Scientist: The target is dodecin, with the sequence MSMLKVIEVLAESDKSWEDAAQYAVNKANDSVRNVRSIYIKNFEAQVEKGKIKKYRINAKISFVLDG

The starting nanobody is QVQLVESGGGLVQAGGSLRLSCAASGRTDDISIMGWYRQAPGKQRELVAAILTGYYPLYGDFVKGRFTISRGNAKNTVYLQMNSLSVEDTAVYYCAASDDRVILGIDGIRNQMDYWGQGTQVTVSS

Structure prediction before any mutation:
């Protein structure tokens, strides 16, 4: 029986929210097997002198445990 | 290189509180993640709390609102306020830091942090 497990993730990127999400998935793949989805709970961006500097996400990543 | 020095550990009775501090020194310009892990005898090291600079903290599931991580404004310092301590909180608590841009909130991840302190013992007596 396979079990779906969910972990919370915080990530940021200098480029975009999409890059932050992809990077989070990549790091999760290094740590767990069978990553299935990323659910982004919050988008945030750091603003400095009228410019977006950092793109941040709070997300949940799902993966499947064998067994 | 980055050096991390913990302080504030010790013996406390169940129900009590402790505040841990960690100061980072050395080449800290690129450190964007600081946090706390713990390891009890015979158990795997587990995430207590971590903070990405200027964003939300992330907590381990066992914390259940009892602990709060915060960052010092003027220094590369992180604090862990621990309330409502129980015997199960007895462990060595490690400060950790990284120049990465992601924190995974998963038990058993051993190597997501680049730098580690020597640890400070917290002992909770019944």
């Amino acid at each position: 029986m396979s079990m779906l497990k969910v972990i919370e993730v915080l990530a940021e990127s200098d480029k975009s929210w999409e890059d932050a999400a992809q990077y989070a998935v990549n790091k999760a793949n290094d740590s767990v097997r069978n990553v299935r989805s990323i659910y982004i709970k919050n988008f945030e961006a750091q603003v400095e002198k009228g410019k977006i500097k950092k793109y941040r996400i709070n997300a949940k990543i799902s993966f499947v445990l064998d067994g | 290189q980055v050096q991390l020095v913990e302080s504030g550990g010790g013996l406390v009775q169940a129900g009590g509180s402790l505040r841990l501090s960690c100061a980072a020194s050395g080449r800290t310009d690129d450190i964007s993640i600081m946090g706390w892990y713990r390891q009890a005898p015979g158990k795997q090291r587990e995430l207590v709390a971590a903070i990405l600079t200027g964003y939300y903290p992330l907590y381990g599931d066992f914390v259940k609102g009892r602990f709060t991580i915060s960052r010092g404004n003027a220094k590369n310092t992180v604090y862990l306020q621990m309330n409502s301590l129980s015997v199960e909180d007895t462990a060595v608590y490690y400060c950790a830091a990284s120049d990465d841009r992601v924190i995974l909130g998963i038990d058993g991840i051993r190597n997501q942090m680049d730098y580690w302190g020597q640890g400070t013992q917290v002992t909770v007596s019944s």

Colleague: All structures and outcomes here are computed predictions, and no binding has been measured.

Scientist: Numbering sequentially along each chain, take binder Tyr56 to Arg in CDR2. The tyrosine rests against target Leu10. Which is predicted to bind more tightly, mutant or starting design?

Colleague: The mutant, by a wide margin, so it becomes the template, the best design so far. Arginine keeps the Leu10 contact and adds none, so the contacts don't explain the gain. Attraction to nearby target Glu44 is one possibility.

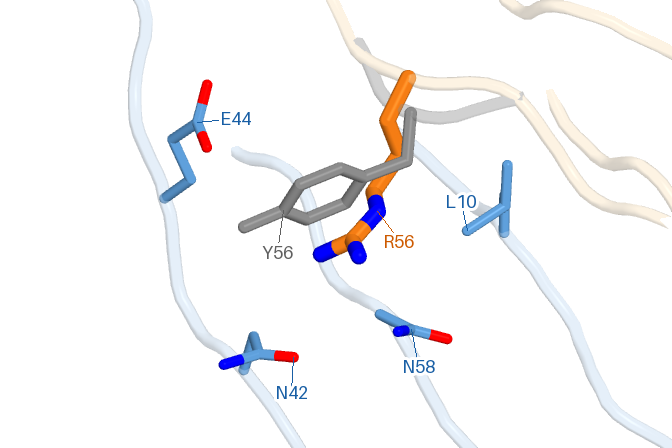
Binder Tyr56 to Arg, with the old side chain gray, the new one orange, and target Leu10, Asn42, Glu44 and Asn58 blue. Throughout, dashed lines are the polar contacts of just the one model drawn; the discussion ignores those that don't recur across predictions.

Scientist: Binder Gly54 hydrogen-bonds through its backbone to target Arg56, while Ile103 in CDR3 touches target Leu10 and pairs with its backbone. How does Gly54 to Asp with Ile103 to Leu rank?

Colleague: Level with the template in predicted binding, so neither is kept. Leu103 preserves both interactions. Asp54 forms a salt bridge with target Arg56 and a hydrogen bond with Gln46, but such polar contacts may only repay the cost of shedding water.

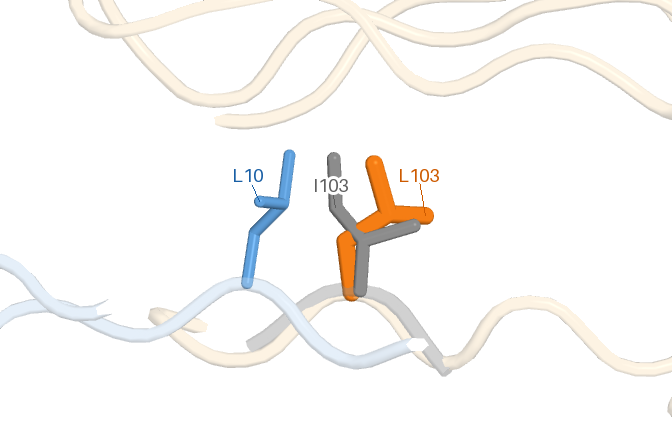
Binder Ile103 to Leu beside target Leu10.

Scientist: Binder Arg101 bonds to the backbone of target Glu12, lies against Tyr23 and makes a salt bridge with Asp19. Is Arg101 to His affinity-enhancing, affinity-reducing or neutral?

Colleague: Strongly reducing, by prediction. No reliable bound arrangement emerges, so new contacts can't be read. A short, mostly uncharged ring may fit poorly where a flexible chain lay.

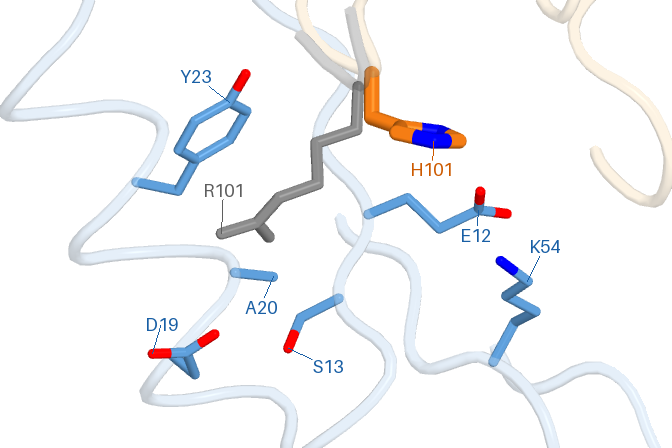
Binder Arg101 to His with target Glu12, Asp19 and Tyr23.

Scientist: Binder Val102 nestles between Ala11 on a target strand and Tyr23, Ala24 and Lys27 on the helix. Is the effect of Val102 to Leu positive, negative or null?

Colleague: The computed effect on affinity is large and negative, and the binder's placement becomes uncertain. The hollow is probably too tight for leucine's longer reach.

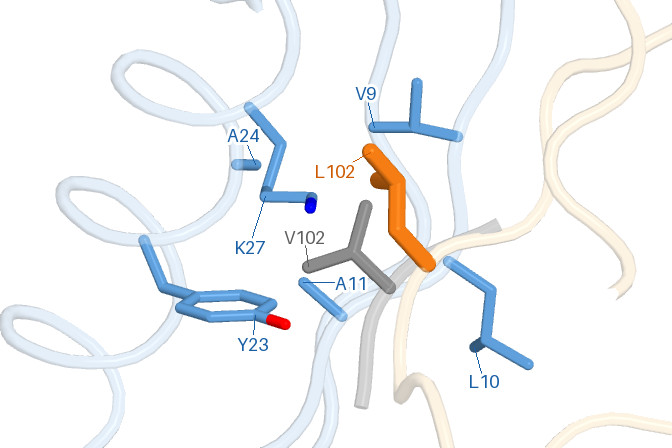
Binder Val102 to Leu among target Ala11, Tyr23, Ala24 and Lys27.

Scientist: Binder Leu58 lies across target Glu8, Val9 and Leu10. Would Leu58 to Tyr make a stronger or weaker candidate?

Colleague: Much weaker, the prediction suggests, with no dependable complex to inspect. A rigid aromatic ring may not fit against this strand.

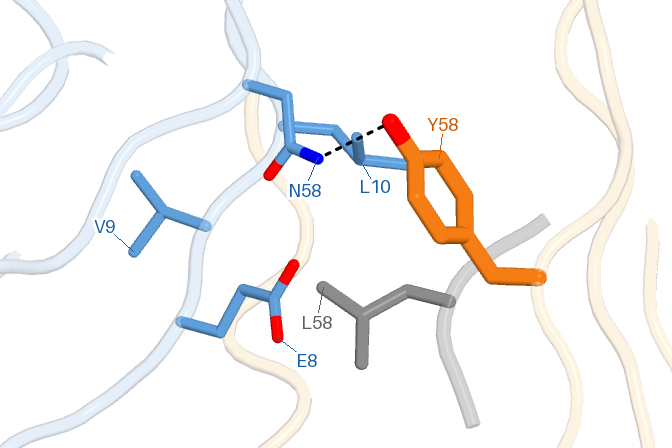
Binder Leu58 to Tyr near target Glu8, Val9 and Leu10.

Scientist: Now binder Tyr55 to Arg, Arg56 to Thr and Ile109 to Asn. Tyr55 contacts target Glu44, Arg56 and Ile57 and bonds to the Asn58 backbone. Binder Arg56 touches target Leu10, and Ile109 has no steady partner. Does mutant or template bind more tightly?

Colleague: The template, by a large predicted margin. Arg55 holds none of the tyrosine's contacts. Thr56 touches target Leu10 and Asn58 and bonds to Glu44, while Asn109 grazes Ser31. Losing the tyrosine is a plausible cause, though it isn't isolated.

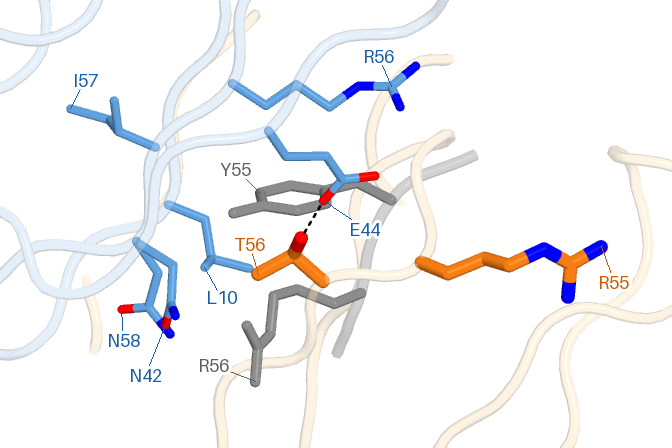
Binder Tyr55 to Arg and Arg56 to Thr with target Leu10, Glu44, Arg56 and Asn58.

Scientist: Where does binder Tyr55 to Ile with Asp100 to Glu rank? It replaces that same tyrosine and an aspartate that hydrogen-bonds to target Tyr23 and pairs with the charge of Lys27.

Colleague: Far below the template in modelled binding, without a trustworthy pose. Isoleucine cannot supply the tyrosine's hydrogen bond, and glutamate lengthens the acidic side chain; either could contribute.

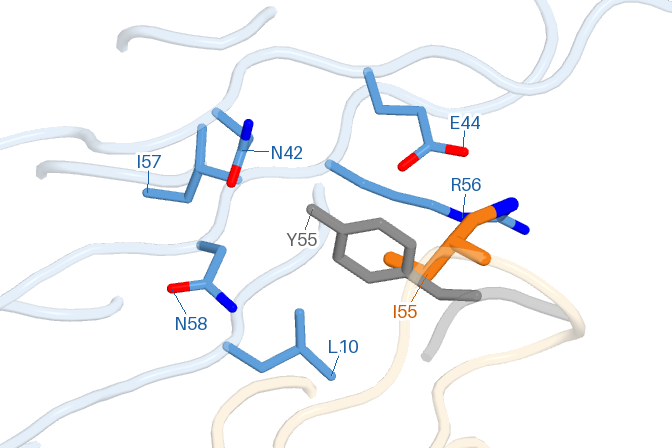
Binder Tyr55 to Ile with target Glu44, Arg56, Ile57 and Asn58.

Scientist: How would you classify binder Gly54 to Glu with Arg101 to Lys? The glycine bonds to target Arg56, and the arginine meets target Glu12, Asp19 and Tyr23.

Colleague: Neutral for predicted affinity, so the template stays. Glu54 forms a salt bridge with target Arg56. Lys101 keeps the backbone pairing and moves its salt bridge from target Asp19 to Glu12, but leaves Tyr23 and approaches positively charged Lys54. Gains and losses may cancel.

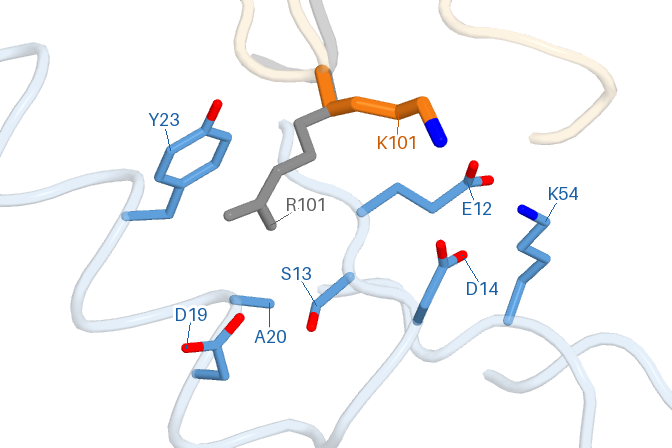
Binder Arg101 to Lys with target Glu12, Asp19, Tyr23 and Lys54.

Scientist: What is the effect of binder Tyr55 to Ser with Val102 to Glu? The tyrosine covers the patch around target Ile57, and the valine fills the hollow by target Ala11 and Ala24.

Colleague: Sharply negative for expected affinity, and the binder finds no convincing position. Serine probably leaves a gap, while glutamate would push a charge into a snug, largely nonpolar space.

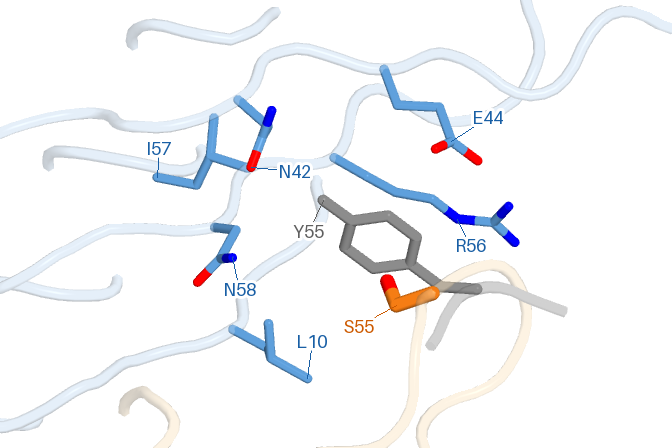
Binder Tyr55 to Ser, laid onto the template's pose, with target Glu44, Arg56, Ile57 and Asn58.

Scientist: Binder Leu104 touches target Val9, Lys27 and Ala28, while Gly108 has no lasting contact. Is Leu104 to Phe with Gly108 to Tyr a stronger or weaker candidate?

Colleague: Stronger, as modelled, and both enter the template. Phe104 keeps those partners and adds target Ile7 and Ala24, while Tyr108 reaches target Phe63 and Leu65. Burying more hydrophobic surface probably helps, though the credit can't be divided.

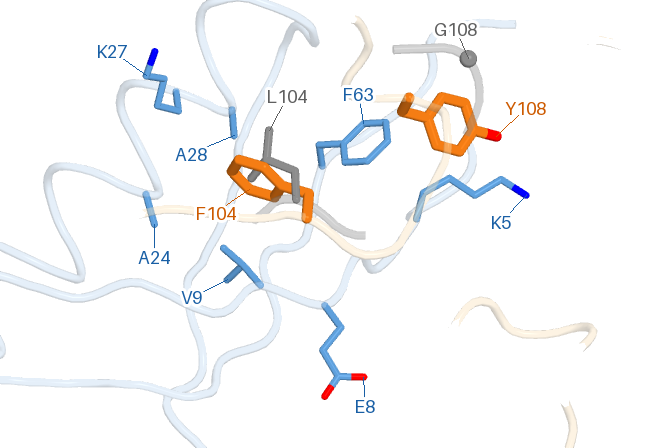
Binder Leu104 to Phe and Gly108 to Tyr with target Val9, Ala24, Lys27, Ala28 and Phe63.

Scientist: Consider binder Tyr55 to Arg, Arg56 to Lys and Asp100 to Pro. The first two residues meet the target strands around Asn58, and the aspartate holds target Tyr23 and Lys27. Which binds more tightly, this or the new template?

Colleague: The template is predicted to, by far, and the mutant's docking is unresolved. Removing both the tyrosine's packing and the aspartate's salt bridge may be costly, and proline could also distort CDR3.

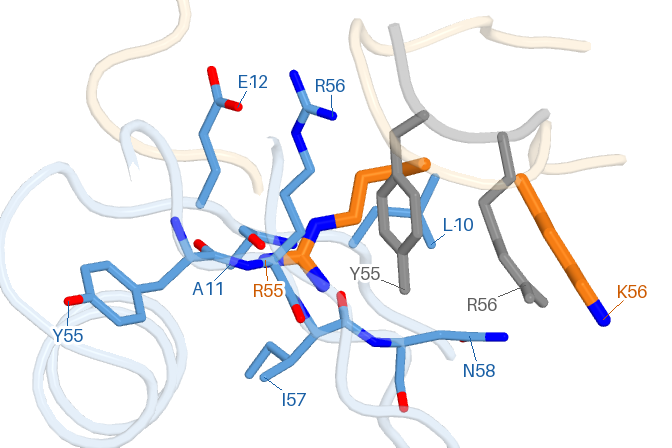
Binder Tyr55 to Arg and Arg56 to Lys, laid onto the template's pose, with target Leu10, Arg56, Ile57 and Asn58.

Scientist: Binder Pro57 only brushes target Leu10, and Ile106 sits against target Ile7. How does Pro57 to Gly with Ile106 to Tyr rank?

Colleague: Above the template in computed binding, so both carry forward. Gly57 still just brushes Leu10, whereas Tyr106 spans target Lys5, Ile7 and Phe63, although binder Tyr108 loses Phe63. The broader ring may be responsible, but a more flexible CDR2 could matter too.

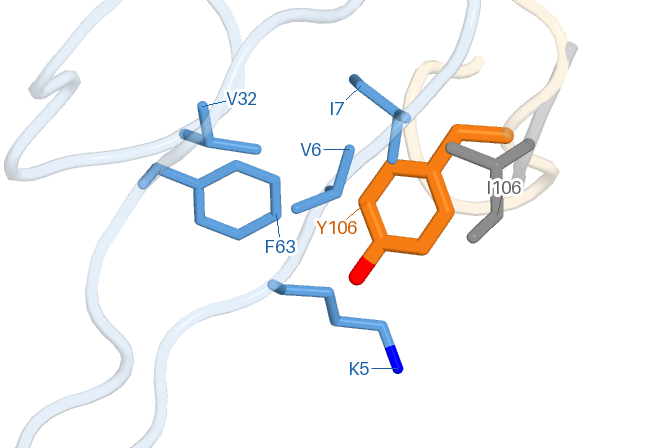
Binder Ile106 to Tyr with target Lys5, Ile7 and Phe63.

Scientist: Binder Arg56 now touches target Leu10 and Asn58 and hydrogen-bonds to Asn42, while binder Leu58 covers target Val9 and Leu10. Is Arg56 to Lys with Leu58 to Gly enhancing, reducing or neutral?

Colleague: It greatly reduces predicted affinity. Neither new residue keeps a steady contact, and binder Tyr55 loses target Ile57 and Asn58. These CDR2 side chains seem to support one another.

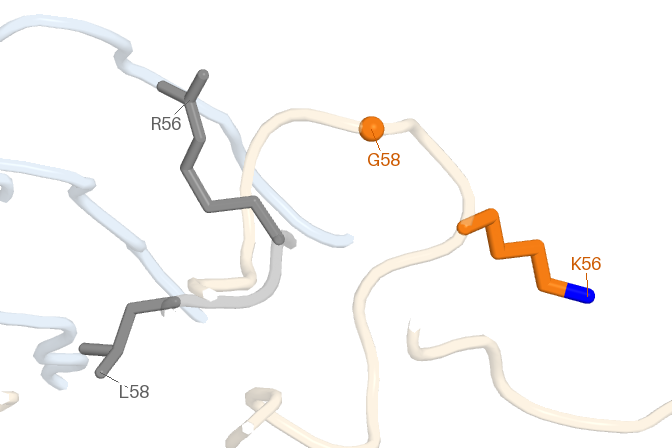
Binder Arg56 to Lys and Leu58 to Gly, with the template laid onto the mutant's pose.

Scientist: What about binder Tyr55 to Glu with Arg101 to Ser: positive, negative or null? The tyrosine's partners include target Glu44, and the arginine's are target Glu12, Asp19 and Tyr23.

Colleague: Negative for modelled affinity. Glu55 disengages, perhaps repelled by target Glu44. Ser101 loses target Asp19 and Tyr23 but retains the bonds to the Glu12 backbone, which may help hold the loop in place.

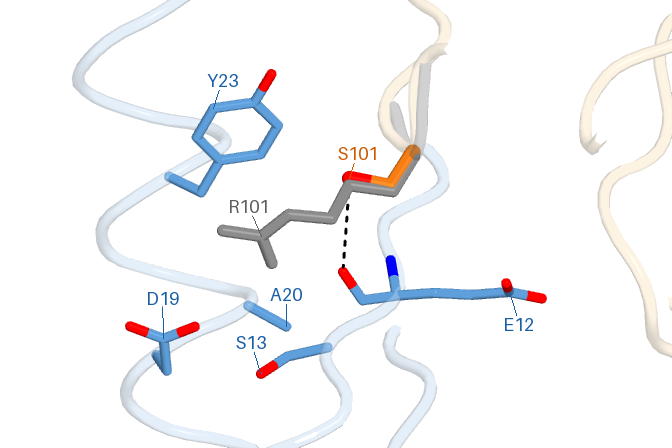
Binder Arg101 to Ser with target Glu12, Asp19 and Tyr23.

Scientist: Would binder Gly54 to Phe with Asp100 to Glu be stronger or weaker? The glycine bonds to target Arg56, and the aspartate to target Tyr23 and Lys27.

Colleague: Weaker, according to the prediction. Phe54 loses the backbone bond and only skims target Arg56. Glu100 keeps both polar interactions but no longer nestles against Tyr23. Extra bulk at either position may be the trouble.

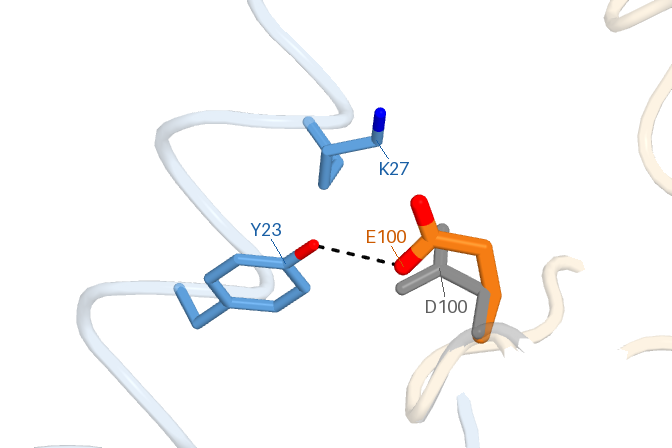
Binder Asp100 to Glu with target Tyr23 and Lys27.

Scientist: And binder Gly54 to Ser alone, at that same contact with target Arg56? Which binds more tightly?

Colleague: Neither; they are predicted to be equivalent, and the template stays. Ser54 has no steady target contact, which suggests that the glycine's backbone bond contributes little.

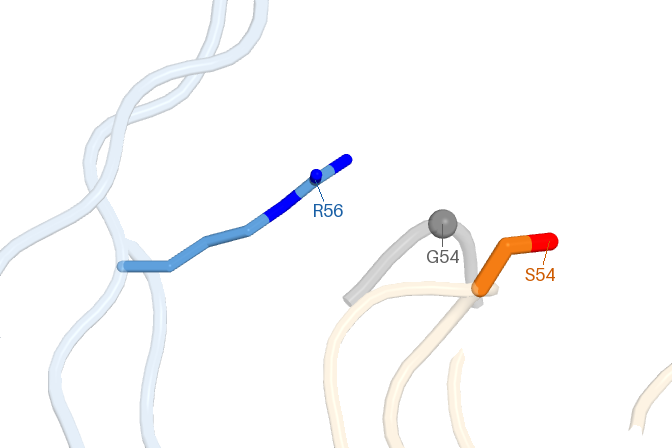
Binder Gly54 to Ser beside target Arg56.

Scientist: How does binder Ser32 to Arg with Gly105 to Phe and Tyr108 to Gly rank? Ser32 in CDR1 grazes target Glu12, Gly105 pairs with the backbone of target Glu8, and Tyr108 now lacks a steady partner.

Colleague: Above the template in predicted binding, and all three are kept. Arg32 forms salt bridges with target Glu12 and Asp14, despite nearby Lys54. Phe105 keeps the backbone bond and lays its ring over target Glu8 and Leu10, while Gly108 stays disengaged. Charge pairing and packing may both help, but no substitution is isolated.

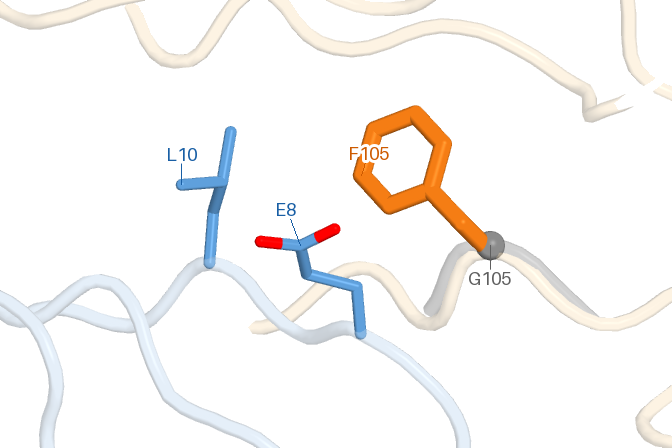
Binder Gly105 to Phe with target Glu8 and Leu10.

Scientist: How would you classify binder Arg56 to Thr with Asp100 to Trp? The arginine meets target Leu10, Asn42 and Asn58, and the aspartate target Tyr23 and Lys27.

Colleague: As strongly affinity-reducing in the prediction. Thr56 trades those contacts for a hydrogen bond to target Glu44, and binder Tyr55 loses some packing. Trp100 leans on Lys27 without the salt bridge or the Tyr23 bond. Both loops probably suffer.

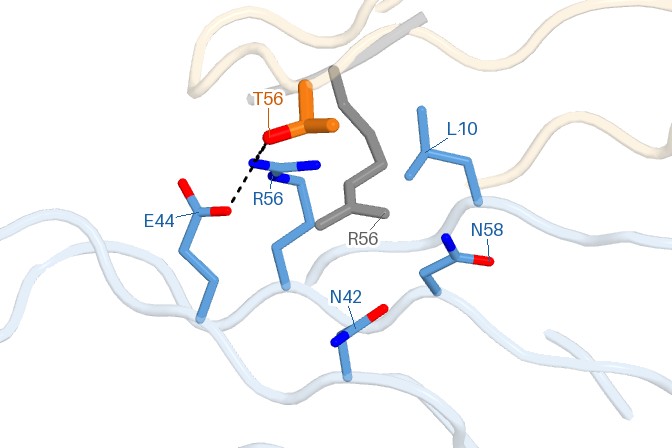
Binder Arg56 to Thr with target Leu10, Asn42, Glu44 and Asn58.

Scientist: Which design is best overall?

Colleague: The one carrying Ser32 to Arg, Tyr56 to Arg, Pro57 to Gly, Leu104 to Phe, Gly105 to Phe and Ile106 to Tyr. It is predicted to bind far better than the start, with a confidently modelled interface. Its sequence is QVQLVESGGGLVQAGGSLRLSCAASGRTDDIRIMGWYRQAPGKQRELVAAILTGYRGLYGDFVKGRFTISRGNAKNTVYLQMNSLSVEDTAVYYCAASDDRVIFFYDGIRNQMDYWGQGTQVTVSS

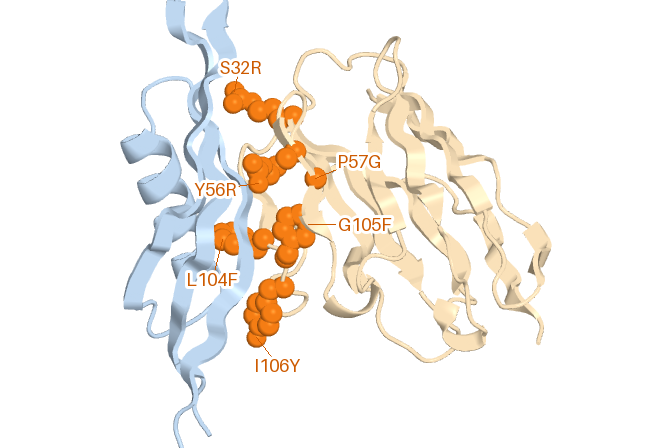
The whole final complex, with the target pale blue, the binder pale orange and side chains that differ from the start as orange spheres.

Scientist: So what does dodecin want from a binder?

Colleague: The predictions favor a CDR3 whose backbone at 101, 103 and 105 pairs with the target strand at Glu12, Leu10 and Glu8. Along it, they favor a compact valine at 102 between strand and helix, and aromatic rings at 104 to 106, though each ring arrives alongside other substitutions. Complementary charges surround this core: binder Asp100 faces target Lys27, while binder Arg32 and a long positive side chain at 101 face the acidic patch of target Glu12, Asp14 and Asp19.

In the binder's CDR2, they favor Tyr55 for packing and hydrogen bonding, arginine at 56, the clearest single gain, and leucine at 58. Position 54 tolerates serine or, in the combinations seen, an acid. Avoid leucine at 102, tyrosine at 58 and histidine at 101. Be wary also of replacing binder Tyr55, Arg56 or Asp100: every mutant that does so is predicted to bind more weakly, although each carries other substitutions too.